Interviewer: What is the target?

Designer: A DUF4325 domain-containing protein from Pseudomonadota, possibly just one domain of it. The site combines loops with neighbouring helices, offering exposed backbone, hydrophobic side chains, and both acidic and basic patches.

Interviewer: The target sequence is: MNSQQPKDKQLSVADDFSPFPAGRFHDDGEFNGTRFREDFLVPALQALEPAGHLIVTFEGVAGLGSSFLDEAFGGLVRVDGYSKERLDECLEISAGADHELDDFVELALRYIQRAAEG

The starting binder, a nanobody, is: QVQLVESGGGSVQAGGSLRLSCAASGSTFSIYIMGWYRQAPGKQRELVAAINTGGITHYADFVKGRFTISRDNAKNTVYLQMNSLKPEDTAVYYCKAFDQEYDDEGLDADYWGQGTQVTVSS

The predicted pose of the binder on its target:
Amino acid sequence: MNSQQPKDKQLSVADDFSPFPAGRFHDDGEFNGTRFREDFLVPALQALEPAGHLIVTFEGVAGLGSSFLDEAFGGLVRVDGYSKERLDECLEISAGADHELDDFVELALRYIQRAAEG
Amino acid sequence: QVQLVESGGGSVQAGGSLRLSCAASGSTFSIYIMGWYRQAPGKQRELVAAINTGGITHYADFVKGRFTISRDNAKNTVYLQMNSLKPEDTAVYYCKAFDQEYDDEGLDADYWGQGTQVTVSS
């Protein structure tokens, strides 16, 4: 008998955090990359069931700064000690139907890669 | 690198209006998301309004209907029109540019202006 459960968690930057996240640290404003990582990303990753995925969607976001993406996603490696290999297994970043945001997905992935290289 | 200079701050009575300007120089202005932030003494800086490269705007809940952000890419300037000002709006207002490009040279920093004081008296 083959039995599977929904294992994936969804996190919407626009709906769960802010449609205009910005800045790297708390002094940059309320919706900064450190807060997103610490209060949303890390807890969601830690709560994953085995073989589950965290799906982070940018759909509905009106703007994304490179400093936000670097601190939120690159910080997973630099600060919280995730390996790129583990993140490749359990983290998916999506623009949803908003293809204009595909470049920000790629930028987030580049910051993870840069953090893993350093 | 972009340099940001705010102007237009000052003192006004409650109910009054001010228009803040932020002139940008250096890098290509049109590629930045622009924002206005404010900071009252003893508080964290908070977003007031932001505008993306295509002109789509976002406002903090406390300012809806009273403030308008706009940009003029030909003049490399972002504006904040502030109407119906309240004493609670008293703060230093900062302009911020958000870089949206990867910088292989390692300086993925946001750019802040020096700030302009807005004081609203009752």
């Amino acid at each position: 008998m083959n039995s599977q459960q929904p294992k994936d968690k969804q996190l919407s930057v626009a709906d769960d955090f802010s449609p205009f996240p910005a800045g790297r640290f708390h002094d940059d404003g309320e919706f900064n990359g450190t807060r997103f990582r610490e209060d949303f990303l890390v807890p969601a990753l830690q709560a994953l069931e085995p073989a589950g995925h965290l799906i982070v969607t940018f759909e509905g976001v009106a703007g994304l700064g490179s400093s936000f993406l670097d601190e939120a996603f690159g910080g997973l490696v630099r600060v919280d000690g995730y390996s790129k290999e583990r993140l490749d297994e359990c983290l998916e970043i999506s623009a949803g139907a908003d293809h204009e945001l595909d470049d920000f997905v790629e930028l987030a992935l580049r910051y993870i890669q840069r953090a893993a290289e350093g | 690198q972009v340099q940001l200079v705010e102007s237009g701050g000052g003192s006004v009575q409650a109910g009054g209006s001010l228009r803040l300007s932020c002139a940008a120089s250096g890098s290509t202005f049109s590629i930045y998301i622009m924002g206005w932030y404010r900071q009252a003494p003893g508080k964290q800086r908070e977003l007031v309004a932001a505008i993306n490269t295509g002109g789509i705007t976002h406002y903090a809940d406390f300012v809806k209907g009273r403030f308008t952000i706009s940009r003029d890419n030909a003049k490399n300037t972002v504006y904040l029109q502030m109407n119906s000002l309240k004493p609670e709006d008293t703060a230093v207002y900062y302009c911020k540019a958000f870089d949206q490009e990867y910088d292989d040279e390692g300086l993925d920093a946001d750019y802040w202006g020096q700030g302009t004081q807005v004081t609203v008296s009752s």

Numbering runs sequentially along each chain, without an antibody scheme. What are our answers based on?

Designer: Every structure and every effect on binding here is a computational prediction, not a measurement.

Interviewer: The first candidate has N52L, in the binder's CDR2. What happens?

Designer: Predicted binding is much weaker. Asn52 hydrogen-bonds to the backbone of the target's Ala62, while the leucine variant has no reliable placement on the target. Leucine is similar in size but cannot make that bond, which may explain the loss.

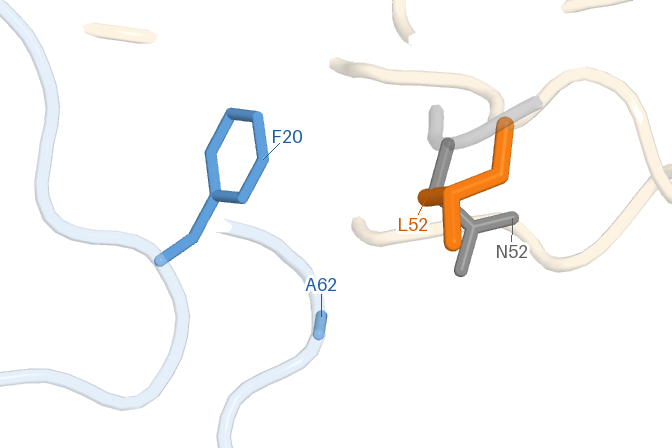
N52L near the target's Phe20 and Ala62, with the old side chain gray, the new one orange and target residues blue. Dashes in these pictures mark polar contacts in a single prediction; the text follows the consensus of the predictions, so the two can differ.

Interviewer: What about N52D together with K96Q in CDR3?

Designer: A large predicted loss, again without a dependable complex. Aspartate keeps asparagine's shape but lacks its hydrogen-bond donor. Lys96 only grazes the target's Ala22, Gly23 and Asp28, though its charge may suit that acidic neighbour. Either swap could be responsible.

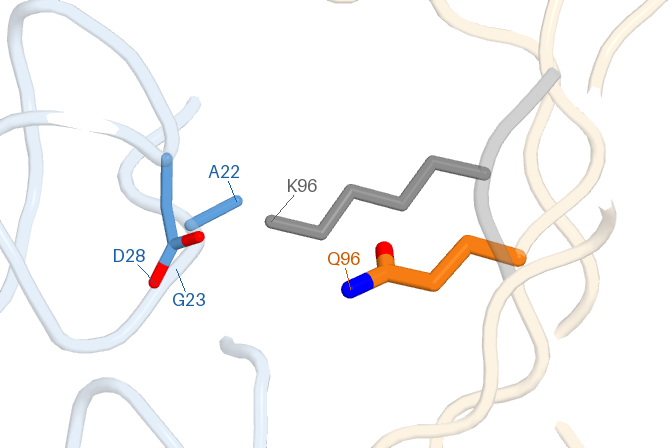
K96Q with the target's Ala22, Gly23 and Asp28.

Interviewer: And D108E, in CDR3?

Designer: This is expected to be a far weaker binder. Asp108 hydrogen-bonds to the target's Tyr111 and forms a salt bridge with Arg114, while lying near the like-charged Asp70. Glutamate preserves the charge, yet no convincing arrangement emerges. Its extra length may fit poorly here.

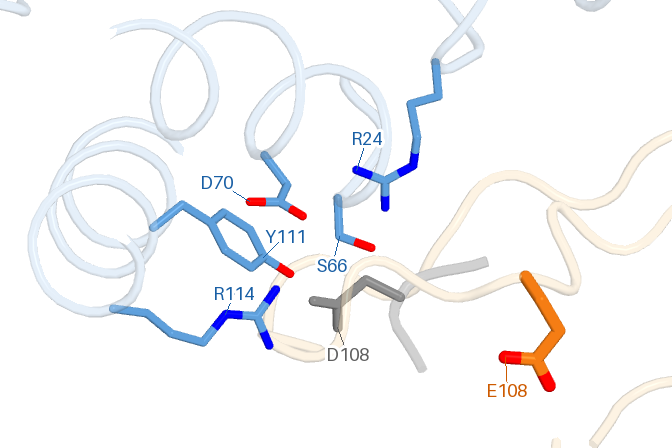
D108E, laid onto the earlier design's pose, with the target's Asp70, Tyr111 and Arg114.

Interviewer: How does H58Y in CDR2 fare with Y102D in CDR3?

Designer: Predicted binding is weaker. Tyr58 rests against the target's Pro19 and Phe20, just as histidine does. Tyr102 lies along the target helix at Leu107, Arg110, Tyr111 and Arg114; aspartate keeps Leu107 and pairs with both arginines but loses Tyr111. Exposed salt bridges may not repay the lost ring, although the two swaps aren't separated.

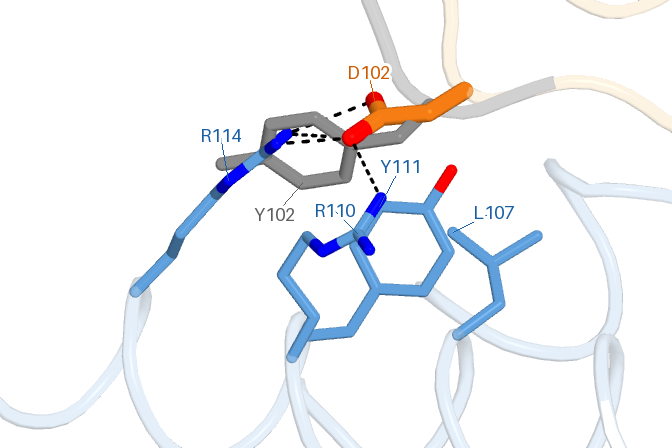
Y102D with the target's Leu107, Arg110, Tyr111 and Arg114.

Interviewer: Next come D99N and D110E, both in CDR3.

Designer: A large predicted gain, and this becomes the best design so far. Asn99 retains the backbone-to-backbone hydrogen bond with the target's Ser66. Glu110 keeps the bond to Ser67, reaches the Gly23 backbone, and no longer sits close to the negative Asp28. The binder's framework joins in too: Tyr37 meets the target's Gly29 and Gln44 meets Glu30, although the binder's Glu46 now lies near that same acid. Less repulsion from Asp28 and broader contact could both help, but neither swap can take the credit alone.

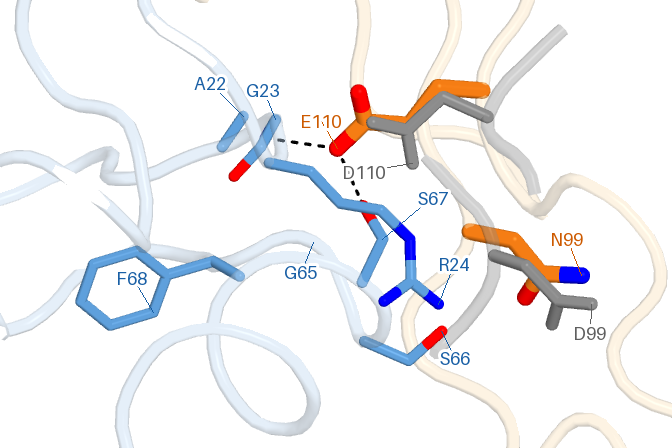
D110E and D99N with the target's Gly23, Ser66 and Ser67.

Interviewer: With those carried forward, what does N52T do?

Designer: It makes predicted binding far weaker, leaving the complex uncertain. Here Asn52 touches the target's Phe20 as well as bonding to the Ala62 backbone. Threonine can donate a hydrogen bond, but it is shorter and branched. Alongside leucine and aspartate, it suggests this spot needs a donor with asparagine's reach.

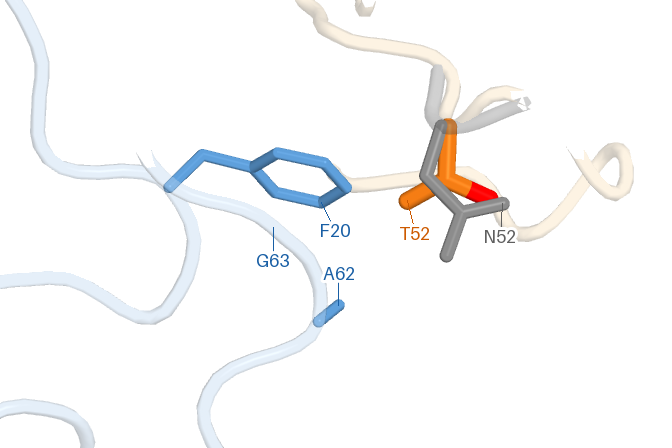
N52T, laid onto the earlier design's pose, with the target's Phe20, Ala62 and Gly63.

Interviewer: And F98Y, in CDR3?

Designer: Predicted binding is essentially unchanged. Phe98 nestles against the target's Ala22, Leu64 and Gly65. Tyrosine keeps Ala22 and Gly65 but loses Leu64, and the binder's Gln44 leaves Glu30. The ring appears to do much the same job with a hydroxyl attached, so phenylalanine stays.

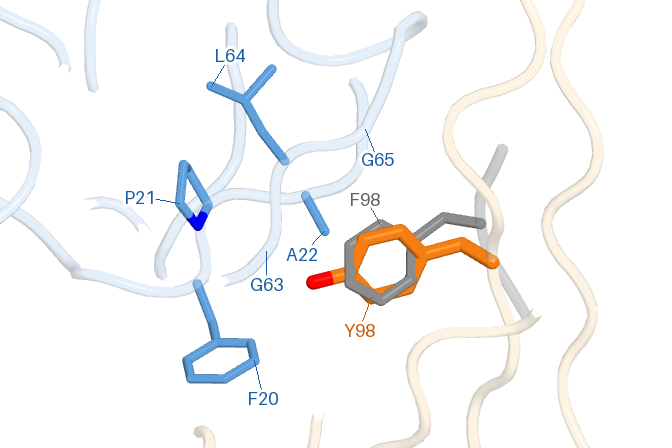
F98Y with the target's Ala22, Leu64 and Gly65.

Interviewer: What about G106N with E110R, both in CDR3?

Designer: That candidate is expected to be a much weaker binder, and it has no trustworthy docking position. Gly106 only brushes the target's Arg114, but glycine allows backbone shapes that other residues find costly. Arginine at 110 puts a bulky positive group where glutamate accepts hydrogen bonds from Ser67 and the Gly23 backbone. Either could upset the loop.

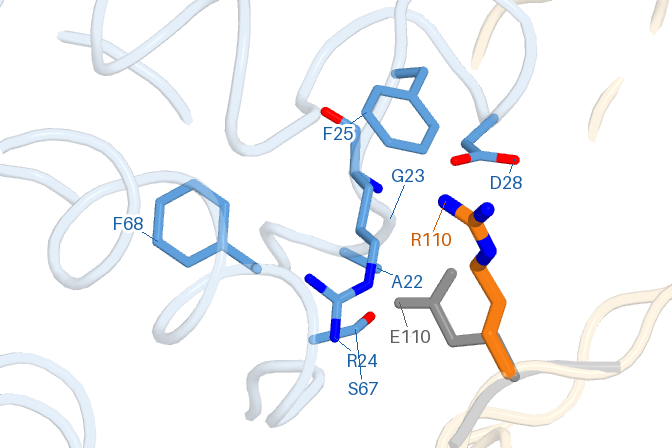
E110R, laid onto the earlier design's pose, with the target's Gly23, Arg24, Asp28 and Ser67.

Interviewer: Then A109L, in the same loop?

Designer: A large predicted loss. Ala109 has no persistent target contact, and leucine merely skims the target's Ser66 and Ser67. Meanwhile the binder's Gln44 and Arg45 lose their contacts with Glu30, and Glu46 moves away from it. The added bulk may shift how the whole nanobody sits.

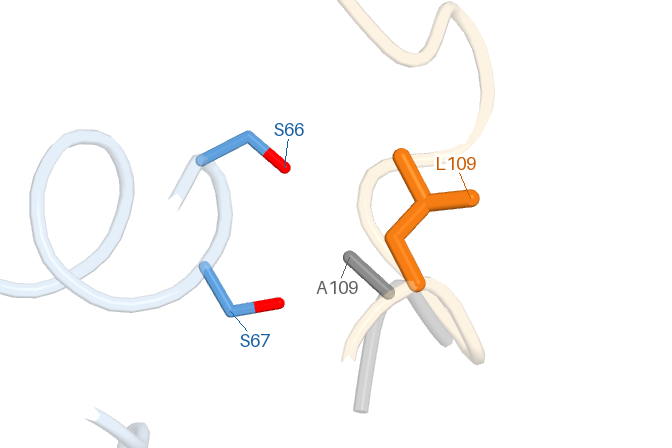
A109L with the target's Ser66 and Ser67.

Interviewer: How about I33V in CDR1 with A109G?

Designer: Predicted binding is stronger, making this the best design so far. Ile33 touches the target's Phe20, Gly63 and Leu64, while valine keeps only Phe20. Gly109, like alanine, stays out of steady contact. The binder's Phe98 trades Gly65 for Phe20 and Glu110 gains Ala22, though Asp104 loses its salt bridge to the target's Arg110. Smaller residues may let their neighbours settle better, but their separate contributions are unknown.

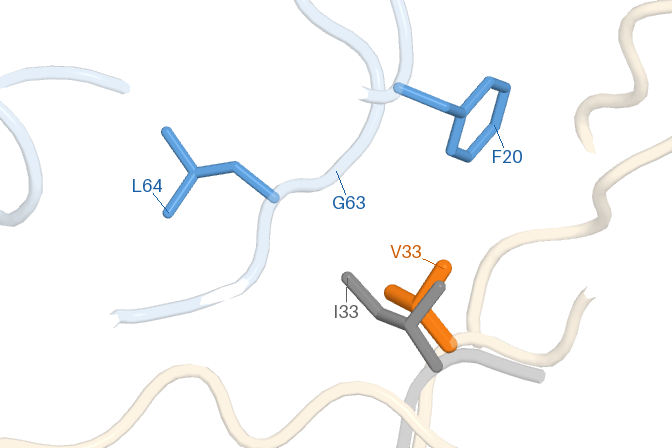
I33V with the target's Phe20, Gly63 and Leu64.

Interviewer: On that design, what does the reversal N99D do?

Designer: There is no real predicted change, so asparagine stays. Both residues hydrogen-bond to the target's Ser66 through their backbone, which may be why the side chain matters little here. The binder's Phe98 regains Gly65 without evident benefit.

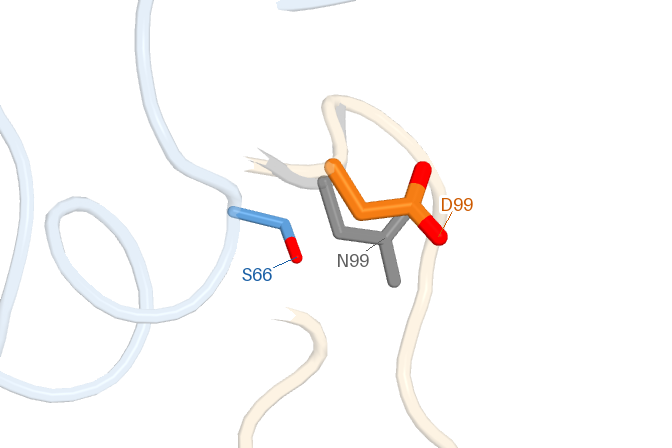
N99D with the target's Ser66.

Interviewer: Next is I56Y in CDR2, paired with F98V.

Designer: Predicted binding is far weaker. Ile56 lightly touches the target's Phe20 and Ala62, and tyrosine finds no lasting partner. Phe98 covers Phe20, Ala22 and Leu64, whereas valine reaches only Ala22. The binder's Tyr37 and Gln44 also lose their hold. Since tyrosine is tolerated at 98, losing the ring is a plausible cause, though I56Y may contribute.

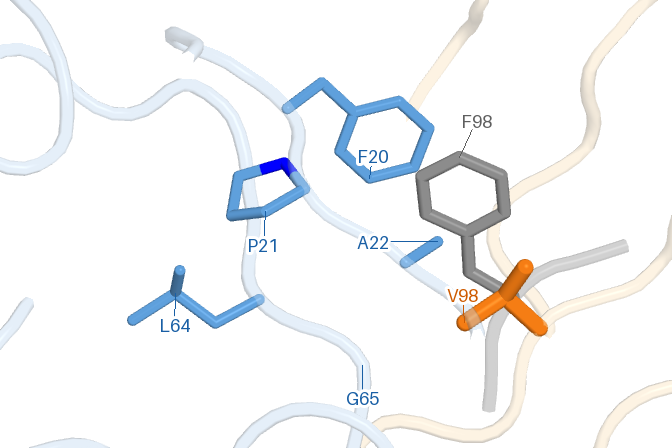
F98V with the target's Phe20, Ala22 and Leu64.

Interviewer: And E105L, in CDR3?

Designer: Predicted binding stays about level, and the swap isn't kept. Glutamate and leucine both make only glancing contact with the target's Arg114. Such different side chains faring alike suggests a position on the fringe of the interface.

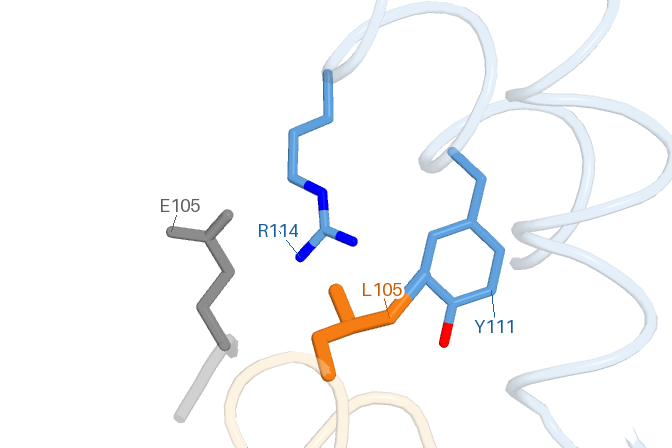
E105L, with the old binder laid onto the new pose, near the target's Tyr111 and Arg114.

Interviewer: What about E110D, restoring the starting residue?

Designer: It is expected to be a stronger binder, and becomes the best design so far. Aspartate keeps the bond to the target's Gly23 backbone but gives up Ala22 and Ser67. The binder's Phe98 gains Gly65, while Gln44 and Arg45 lose their links to the target's His26 and Glu30. These contacts don't readily explain the gain. Unlike in the starting design, Asp110 reaches Gly23 and avoids Asp28, so the preferred length may depend on the surrounding swaps.

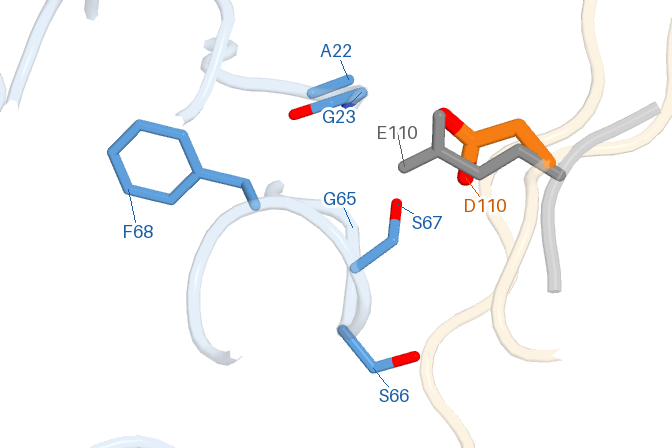
E110D with the target's Ala22, Gly23 and Ser67.

Interviewer: From there, how do Y102H and D108E fare together?

Designer: Neither a predicted gain nor a loss, so neither is kept. His102 holds the target's Leu107 and adds Asp103, but releases Arg110, Tyr111 and Arg114. The binder's Asp104 picks up a salt bridge with Arg114, perhaps compensating. Position 108 now has no steady contact with either acid, which may be why a swap so costly earlier is tolerated here.

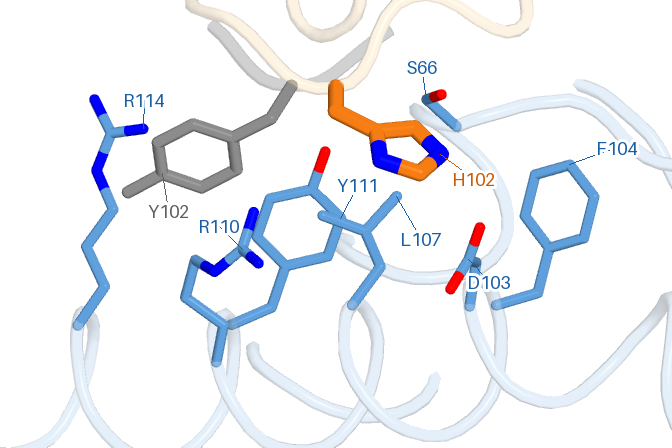
Y102H with the target's Asp103, Leu107, Arg110, Tyr111 and Arg114.

Interviewer: And V33I with Y102D?

Designer: A predicted loss. Ile33 touches the target's Phe20 and Gly63, as valine does in this design, but the binder's Phe98 loses Gly63 and Leu64, possibly through crowding. Asp102 keeps Leu107 and Tyr111, hydrogen-bonds to the latter, and forms salt bridges with Arg110 and Arg114. Both candidates carrying Y102D fall short despite those charge pairs, though each includes another swap.

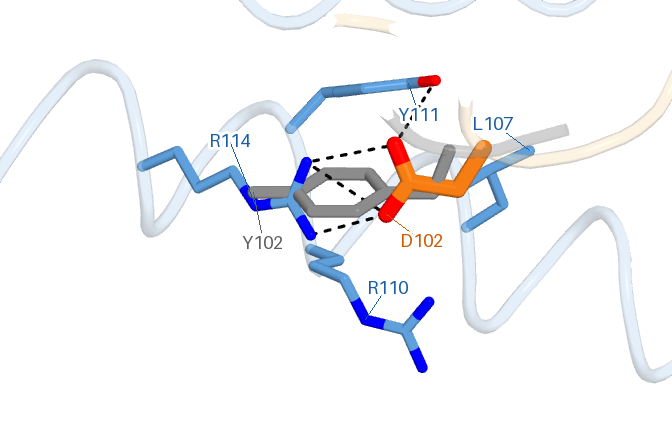
Y102D with the target's Leu107, Arg110, Tyr111 and Arg114.

Interviewer: Which design is best overall?

Designer: The E110D candidate, which differs from the start by I33V, D99N and A109G. Its predicted binding is much stronger than the starting design's, and its modelled interface is confident.

Its sequence is: QVQLVESGGGSVQAGGSLRLSCAASGSTFSIYVMGWYRQAPGKQRELVAAINTGGITHYADFVKGRFTISRDNAKNTVYLQMNSLKPEDTAVYYCKAFNQEYDDEGLDGDYWGQGTQVTVSS

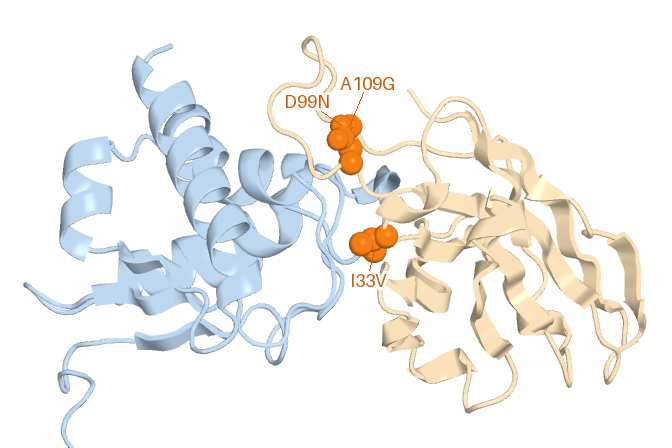
The whole final complex, with the target pale blue, the binder pale orange and side chains that differ from the start as orange spheres.

Interviewer: So what does this target want from a binder?

Designer: The predictions favor surrounding the target's Phe20 with the binder's Val33, Ala50, His58 and an aromatic ring at 98, which also covers Ala22 and the Gly63 to Gly65 stretch. They favor hydrogen bonds to exposed target backbone: Asn52 to Ala62, an acid at 110 to Gly23, and the main chain of residue 99 to Ser66, with either asparagine or aspartate there. Along the target helix from Leu107 to Arg114, they favor a ring at 102, with a nearby binder acid pairing with Arg114.

They also favor small residues at 33 and 109, while 105 accepts either glutamate or leucine. They argue against replacing Asn52 or adding bulk at 109 and, less firmly because those swaps come in pairs, against valine at 98, aspartate at 102 and arginine at 110. At 108 and 110, the acid length they favor depends on the rest of the design.